Client: What surface does this nanobody cover on its target, an ester cyclase from the Terrabacteria group?

Target: MSTSTNEAIYRRLIEEGFNQGNLAVCDEIVAAGALEHQRGGGGDGTEGAKNTIKYLRSVFADFHITIDELVAVGDKVWARQRGGGTNIGSFAGQPPTGKTAFIDVIDIARFENGKMVEHWGVADQLGMMQALGLMRSPAART

Starting nanobody: QVQLVESGGGLVQAGGSLRLSCAASGSVSSDDPMGWYRQAPGKQRELVAAILPDGSIIYADSVKGRFTLSRDNAKNTVYLQMNSLKPEDTAVYYCNVNSLPTYWGQGTQVTVSS

Computed backbone of the complex, before any changes:
Amino acid sequence: MSTSTNEAIYRRLIEEGFNQGNLAVCDEIVAAGALEHQRGGGGDGTEGAKNTIKYLRSVFADFHITIDELVAVGDKVWARQRGGGTNIGSFAGQPPTGKTAFIDVIDIARFENGKMVEHWGVADQLGMMQALGLMRSPAART
Amino acid sequence: QVQLVESGGGLVQAGGSLRLSCAASGSVSSDDPMGWYRQAPGKQRELVAAILPDGSIIYADSVKGRFTLSRDNAKNTVYLQMNSLKPEDTAVYYCNVNSLPTYWGQGTQVTVSS
Repeated sequence: MSTSTNEAIYRRLIEEGFNQGNLAVCDEIVAAGALEHQRGGGGDGTEGAKNTIKYLRSVFADFHITIDELVAVGDKVWARQRGGGTNIGSFAGQPPTGKTAFIDVIDIARFENGKMVEHWGVADQLGMMQALGLMRSPAART
Repeated sequence: QVQLVESGGGLVQAGGSLRLSCAASGSVSSDDPMGWYRQAPGKQRELVAAILPDGSIIYADSVKGRFTLSRDNAKNTVYLQMNSLKPEDTAVYYCNVNSLPTYWGQGTQVTVSS
């Protein structure tokens, strides 16, 4: 599978799945046995990806991921992103704040035969807590 | 599938009022937040007001006390009563159902002249 094909498939997952809430795209793009390495995510496989999208969009209205940089090398896609929206659901067990915030996200996806089979990710959860006013910013400490 | 039709926008002088409405056709779950967003030229789209599944309403700080969101459950319609309008309220207002997938209206222009 070419690197440009993997890039197109990854971008489609982001735009149709995460940015529009079309869960059916996960059936096309994510392998049923895909390994999810990100802690606190929706779990493995196609159902794991759907659960992640459901969760994020339940917490953030107008949820959106912007891909700032992307490199497809070998069987992997590496992306630097920002993700977020308007906090209208429970985040970290807290009532919704109504604030709009975006955080940095690093994503890595491995592909086989046009399907995502493995995923790693890190989201700036601390930055989101601070942006939503749910904890004090480190820069304000004395 | 859901189609959202906004109405009620227009030109109004500062201090005036407008009432926006958004009628949803198709299946809309009460579990899906519904409300209004706005986008001024060159700005990001921002929340104005939304009704949550538990019936509570969230307002942006900039509109609290001036705008009132309500819902007519029988007609699947939300209303935004906008009072004490200011020039900074000038934007395209979009109705939204935060479902899977998410649905947006086409937008209705609100222009507040000084």

Consultant: It spans helical residues including Gln20 and Arg57, a loop bearing Ala61 and Asp62, and a patch around Ile88 and Pro96. Numbering is sequential along each chain, not an antibody scheme. Structures and binding effects here are model predictions, so experiments might disagree.

Client: The first round pairs I58L with P101Q. Binder Ile58, in CDR2, rests on target Pro96 and Gly98, while CDR3's Pro101 grazes target Gln20, Gly21 and Asn22. Does this make a better binder?

Consultant: No, a worse one is predicted, with no reliable placement. Losing proline may loosen CDR3, though either substitution could be responsible.

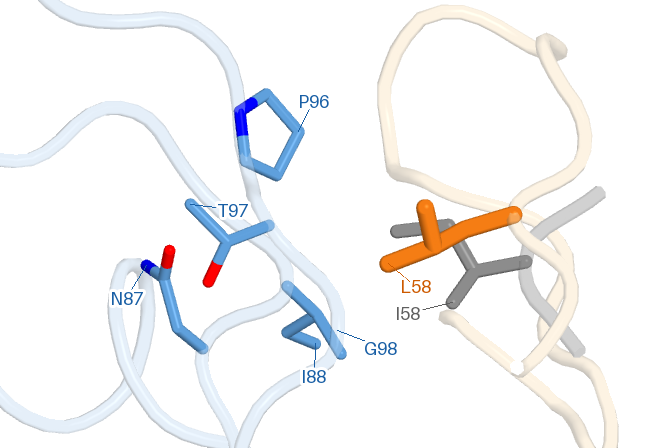
I58L near target Ile88, Pro96 and Gly98, with the old side chain gray, the new one orange and the target blue. Dashes in these pictures mark polar contacts in a single prediction; a bond that most other predictions lack is treated as absent in the text.

Client: Would L52V with I58N compromise the hold? Binder Leu52, also in CDR2, skims target Ile88 and Pro96, and Ile58 lies against Pro96 and Gly98.

Consultant: Yes, the predicted hold weakens, and the pose is uncertain. Polar asparagine may suit that nonpolar patch poorly.

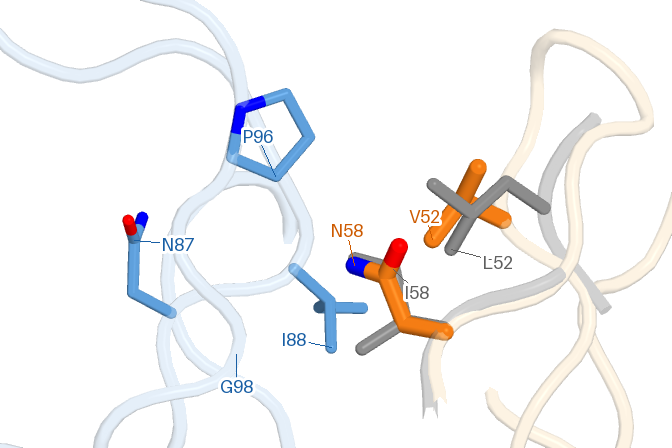
I58N and L52V overlaid on the earlier pose, near target Ile88 and Pro96.

Client: Binder Ser29, in CDR1, has no lasting contact. CDR3's Asn98 hydrogen-bonds to the backbone of target Arg57 and touches Ala61. With S29I and N98A, would binding stay the same?

Consultant: No, it is predicted to decrease, without a settled pose. Alanine's side chain cannot make that hydrogen bond, a plausible cause.

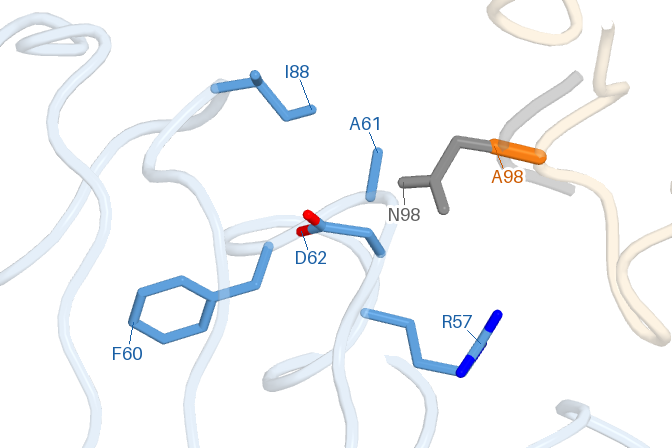
N98A near target Arg57 and Ala61.

Client: Take L52A with T102E. Binder Leu52 skims target Ile88 and Pro96, while CDR3's Thr102 hydrogen-bonds to Arg57 and, backbone to backbone, Gln20. Which binds more tightly, variant or start?

Consultant: The variant, by a wide predicted margin, and it becomes the working design. Glu102 forms a salt bridge with target Arg57, probably helping despite the like-charged Asp62 nearby. Ala52 only brushes Ile88. Binder Tyr37 gains target Ala61, while Ile58 leaves Gly98.

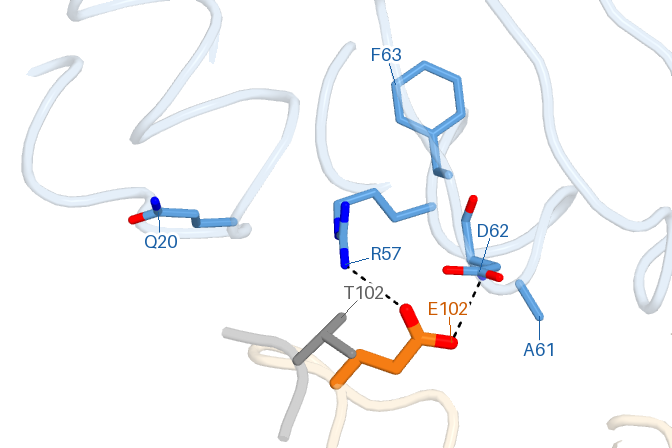
T102E near target Gln20, Arg57 and Asp62.

Client: Do L100F and P101D improve that working design? CDR3's Leu100 sits on target Gly21 and Lys54, and Pro101 grazes Gln20.

Consultant: No, it is predicted to be far worse, with no dependable pose. The ring may be too bulky, or the loop may need its proline.

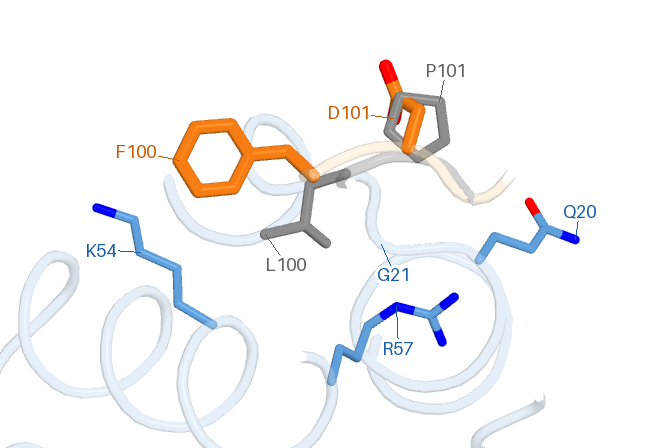
L100F and P101D overlaid on the earlier pose, near target Gln20, Gly21 and Lys54.

Client: Would P101S with E102Q loosen the hold? Binder Pro101 grazes target Gln20, and Glu102 pairs with Arg57 near Asp62.

Consultant: Yes, severely in the prediction, leaving the placement unclear. Neutral glutamine cannot form the salt bridge, and serine lacks proline's rigidity.

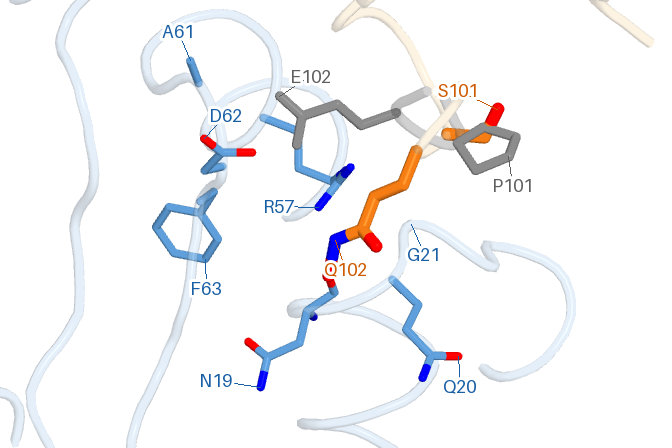
E102Q and P101S near target Gln20, Arg57 and Asp62.

Client: In CDR2, Pro53 leans on target Ile88, and Ile58 on Ile88 and Pro96. Would P53V with I58T leave binding unchanged?

Consultant: No, predicted binding drops sharply, and no pose is convincing. Threonine offers less nonpolar surface, and valine may reshape the loop.

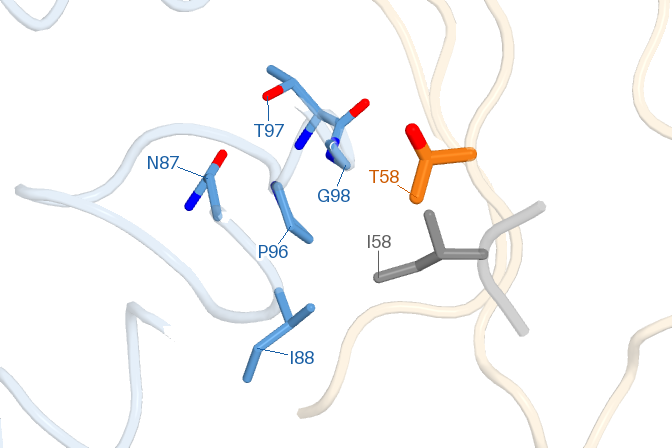
I58T near target Ile88 and Pro96.

Client: Consider D32N with E102T. CDR1's Asp32 makes no stable contact, and binder Glu102 bridges to target Arg57. Which design holds tighter?

Consultant: The working design, by far, in the model. Asn32 finds no steady partner either, and Thr102 hydrogen-bonds to Arg57. That bond seems a poor replacement for a charge pair.

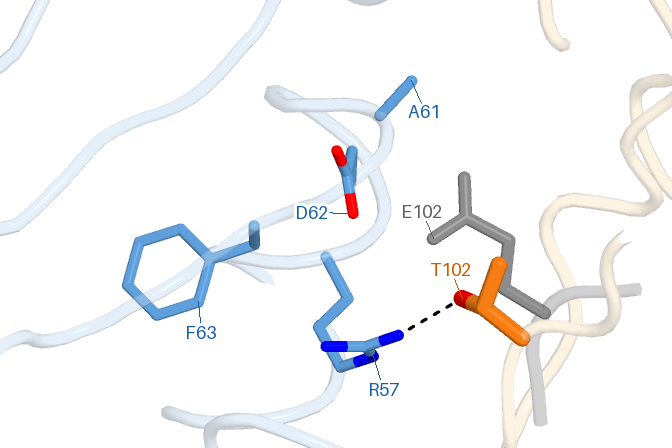
E102T near target Arg57 and Asp62.

Client: Do A52V and E102N make a better binder? Binder Ala52 brushes target Ile88, and Glu102 pairs with Arg57.

Consultant: No, the prediction is worse. Val52 still only brushes Ile88, and Asn102 hardly reaches Gln20 or Arg57, again suggesting that the charge matters.

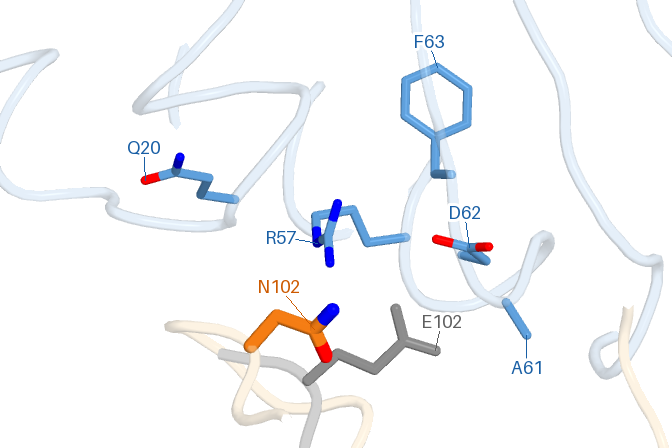
E102N near target Gln20 and Arg57.

Client: Would I58L with E102D compromise the hold? Binder Ile58 touches target Ile88 and Pro96, and Glu102 bridges to Arg57 close to Asp62.

Consultant: Unlikely; it is predicted to tighten, and both substitutions carry forward. Leu58 adds target Gly98 to its contacts. The shorter Asp102 keeps the salt bridge without approaching Asp62, probably easing repulsion. This also makes P101Q the likelier culprit in the first round.

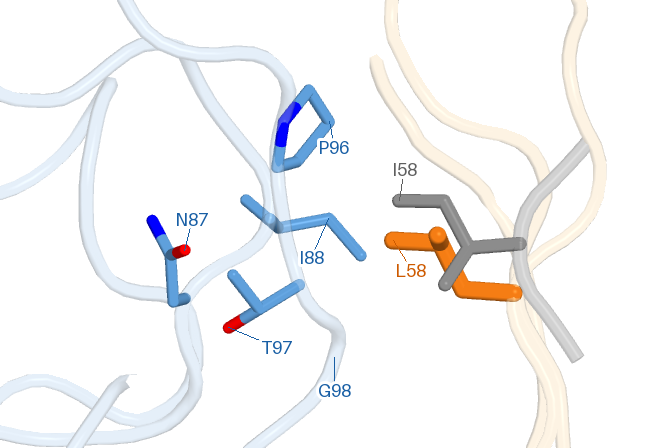
I58L near target Ile88, Pro96 and Gly98.

Client: Binder Pro101 skims target Gln20 and Gly21, and Asp102 pairs with Arg57. If P101L and D102E were the only differences, would binding stay level?

Consultant: No, a steep fall is predicted, with no trustworthy pose. Glutamate was tolerated earlier, so suspicion falls mainly on losing the proline.

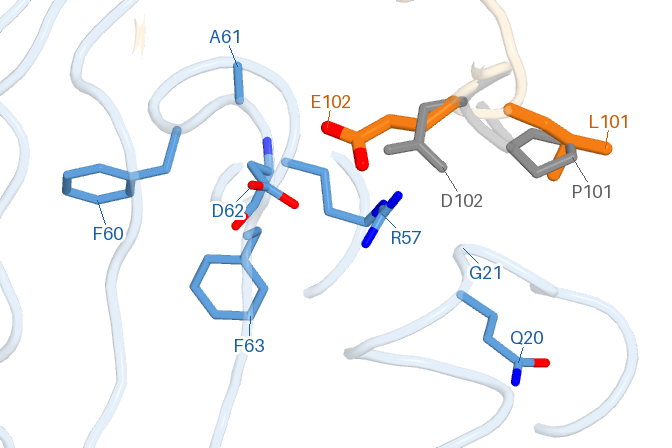
D102E and P101L overlaid on the earlier pose, near target Gln20, Arg57 and Asp62.

Client: Compare P53I plus L58H with the working design. Binder Pro53 now just grazes target Ile88, while Leu58 covers Ile88, Pro96 and Gly98. Which binds tighter?

Consultant: The working design is far ahead in the prediction, and the variant's pose is unresolved. Histidine may be too polar here, or CDR2 may depend on its proline.

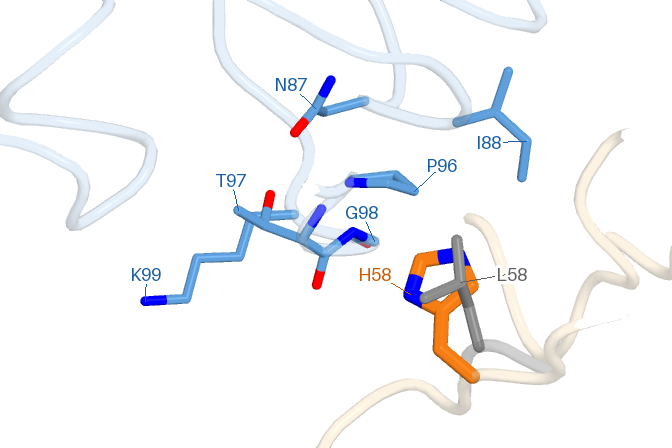
L58H overlaid on the earlier pose, near target Ile88, Pro96 and Gly98.

Client: Do A52M and L100V improve the binder? Its Ala52 skims target Ile88 and Pro96, and Leu100 contacts Gly21, Leu23, Lys54 and Arg57.

Consultant: Yes, the model favors them, giving a new working design. Met52 settles onto Ile88, and Val100 keeps those contacts except Lys54. Binder Pro101 now rests on target Gly21, Leu58 trades Ile88 for Thr97, and Leu47 leaves Thr86. Methionine's reach and valine's compactness may both improve the fit.

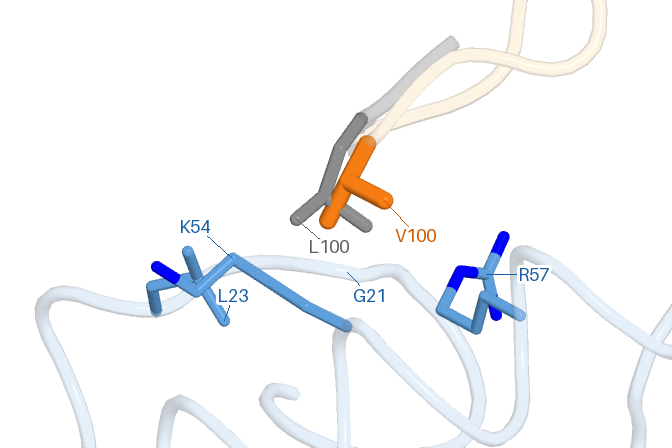
L100V near target Gly21, Leu23, Lys54 and Arg57.

Client: Would L58E with N98G weaken the hold? Binder Leu58 covers target Pro96, Thr97 and Gly98, while Asn98 bonds to Arg57's backbone and touches Ala61.

Consultant: Yes, a large loss is expected, with no clear pose. Glutamate would bring charge to a largely nonpolar patch, and glycine removes the hydrogen-bonding side chain.

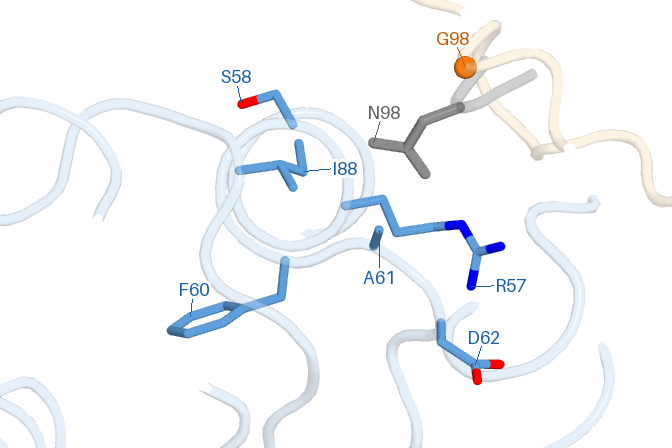
N98G overlaid on the earlier pose, near target Arg57 and Ala61.

Client: Binder Asn98 and Asp102 grip target Arg57 by its backbone and its charge, respectively. Would binding be the same with N98I and D102S?

Consultant: No, predicted binding falls greatly, and the placement is doubtful. Neither new side chain can reproduce its predecessor's interaction, which likely explains it.

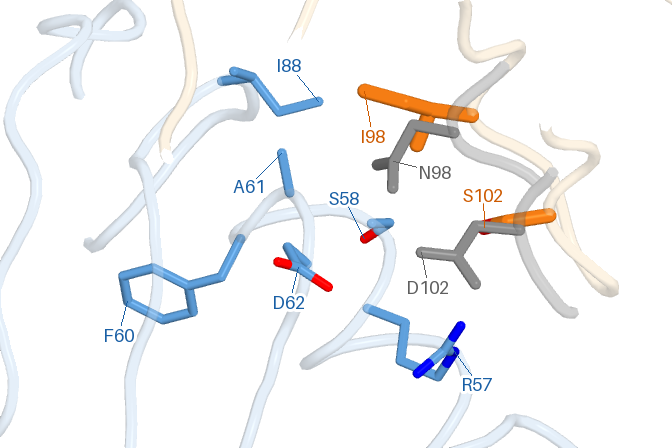
N98I and D102S near target Arg57, Ala61 and Asp62.

Client: Take P33K with V100I. CDR1's Pro33 rests on target Ile88, and binder Val100 on Gly21, Leu23 and Arg57. Which design binds tighter?

Consultant: The working design, by a large computed margin. Lys33 keeps Ile88 and hydrogen-bonds to target Ser58's backbone, while Ile100 retains valine's partners. Binder Asn98 trades Ala61 for Ile88, and Pro101 loses Gly21. These contacts don't readily explain so large a drop.

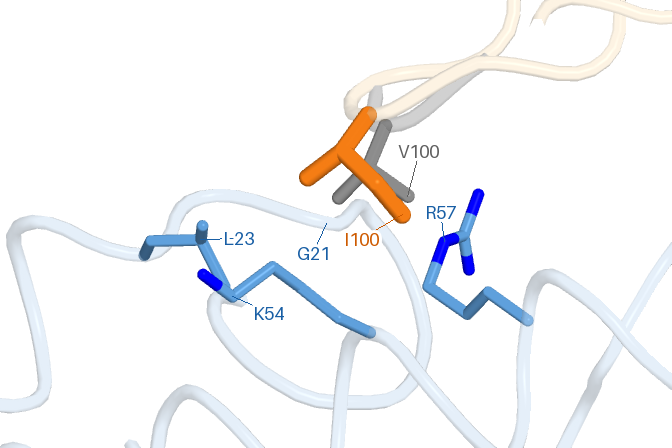
V100I near target Gly21, Leu23 and Arg57.

Client: Do L58G and V100Y make a better binder? Its Leu58 lies on target Pro96, Thr97 and Gly98, and Val100 on Gly21, Leu23 and Arg57.

Consultant: No, a far worse one is predicted. Gly58 has no steady contact, Tyr100 adds Lys54, and the pose shifts, rearranging the contacts of binder Tyr37, Leu47 and Asn98. Lost leucine packing and added bulk could both contribute.

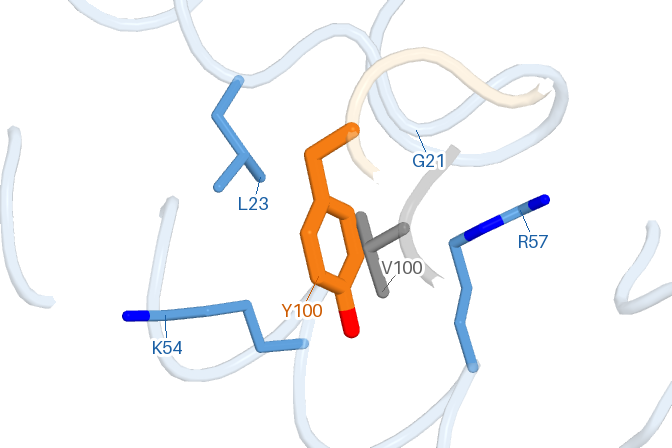
V100Y near target Gly21, Leu23, Lys54 and Arg57.

Client: Would N98M with V100W compromise the hold? Binder Asn98 engages target Arg57's backbone and Ala61, and Val100 contacts Gly21, Leu23 and Arg57.

Consultant: Yes, heavily according to the model, with no credible pose. Methionine gives up the hydrogen bond, and tryptophan may crowd the site.

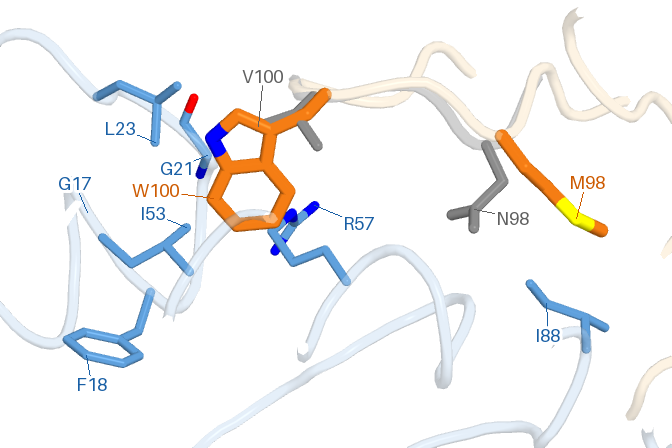
V100W and N98M overlaid on the earlier pose, near target Gly21, Leu23 and Arg57.

Client: Which design comes out best overall?

Consultant: The one carrying L52M, I58L, L100V and T102D, predicted to bind far better than the start, with a confidently modelled interface.

Its sequence: QVQLVESGGGLVQAGGSLRLSCAASGSVSSDDPMGWYRQAPGKQRELVAAIMPDGSILYADSVKGRFTLSRDNAKNTVYLQMNSLKPEDTAVYYCNVNSVPDYWGQGTQVTVSS

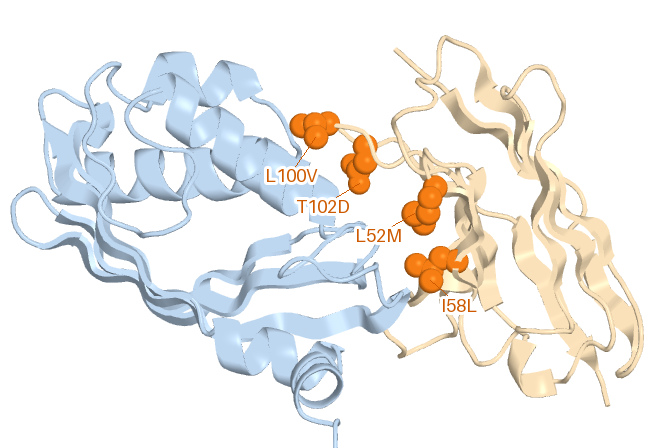
The final complex, with the target pale blue, the binder pale orange and the changed side chains as orange spheres.

Client: So what does this target want from a binder?

Consultant: The predictions favor engaging target Arg57 twice, with an acid at binder position 102, preferably aspartate, and with Asn98 bonding to its backbone. They favor nonpolar packing too: a compact Val100 on target Gly21 and Leu23, Met52 and Pro33 on Ile88, and Leu58 along Pro96 to Gly98. In the binder's framework, Arg45 forms a salt bridge with target Asp62, supported by packing from Tyr37, Gln44, Leu47 and Trp104, all left unvaried.

They disfavor neutral residues at binder position 102, aromatic rings at 100, polar residues or glycine at 58, and replacing Asn98, Pro53 or Pro101. Because the substitutions come in pairs, each single-position preference remains an inference.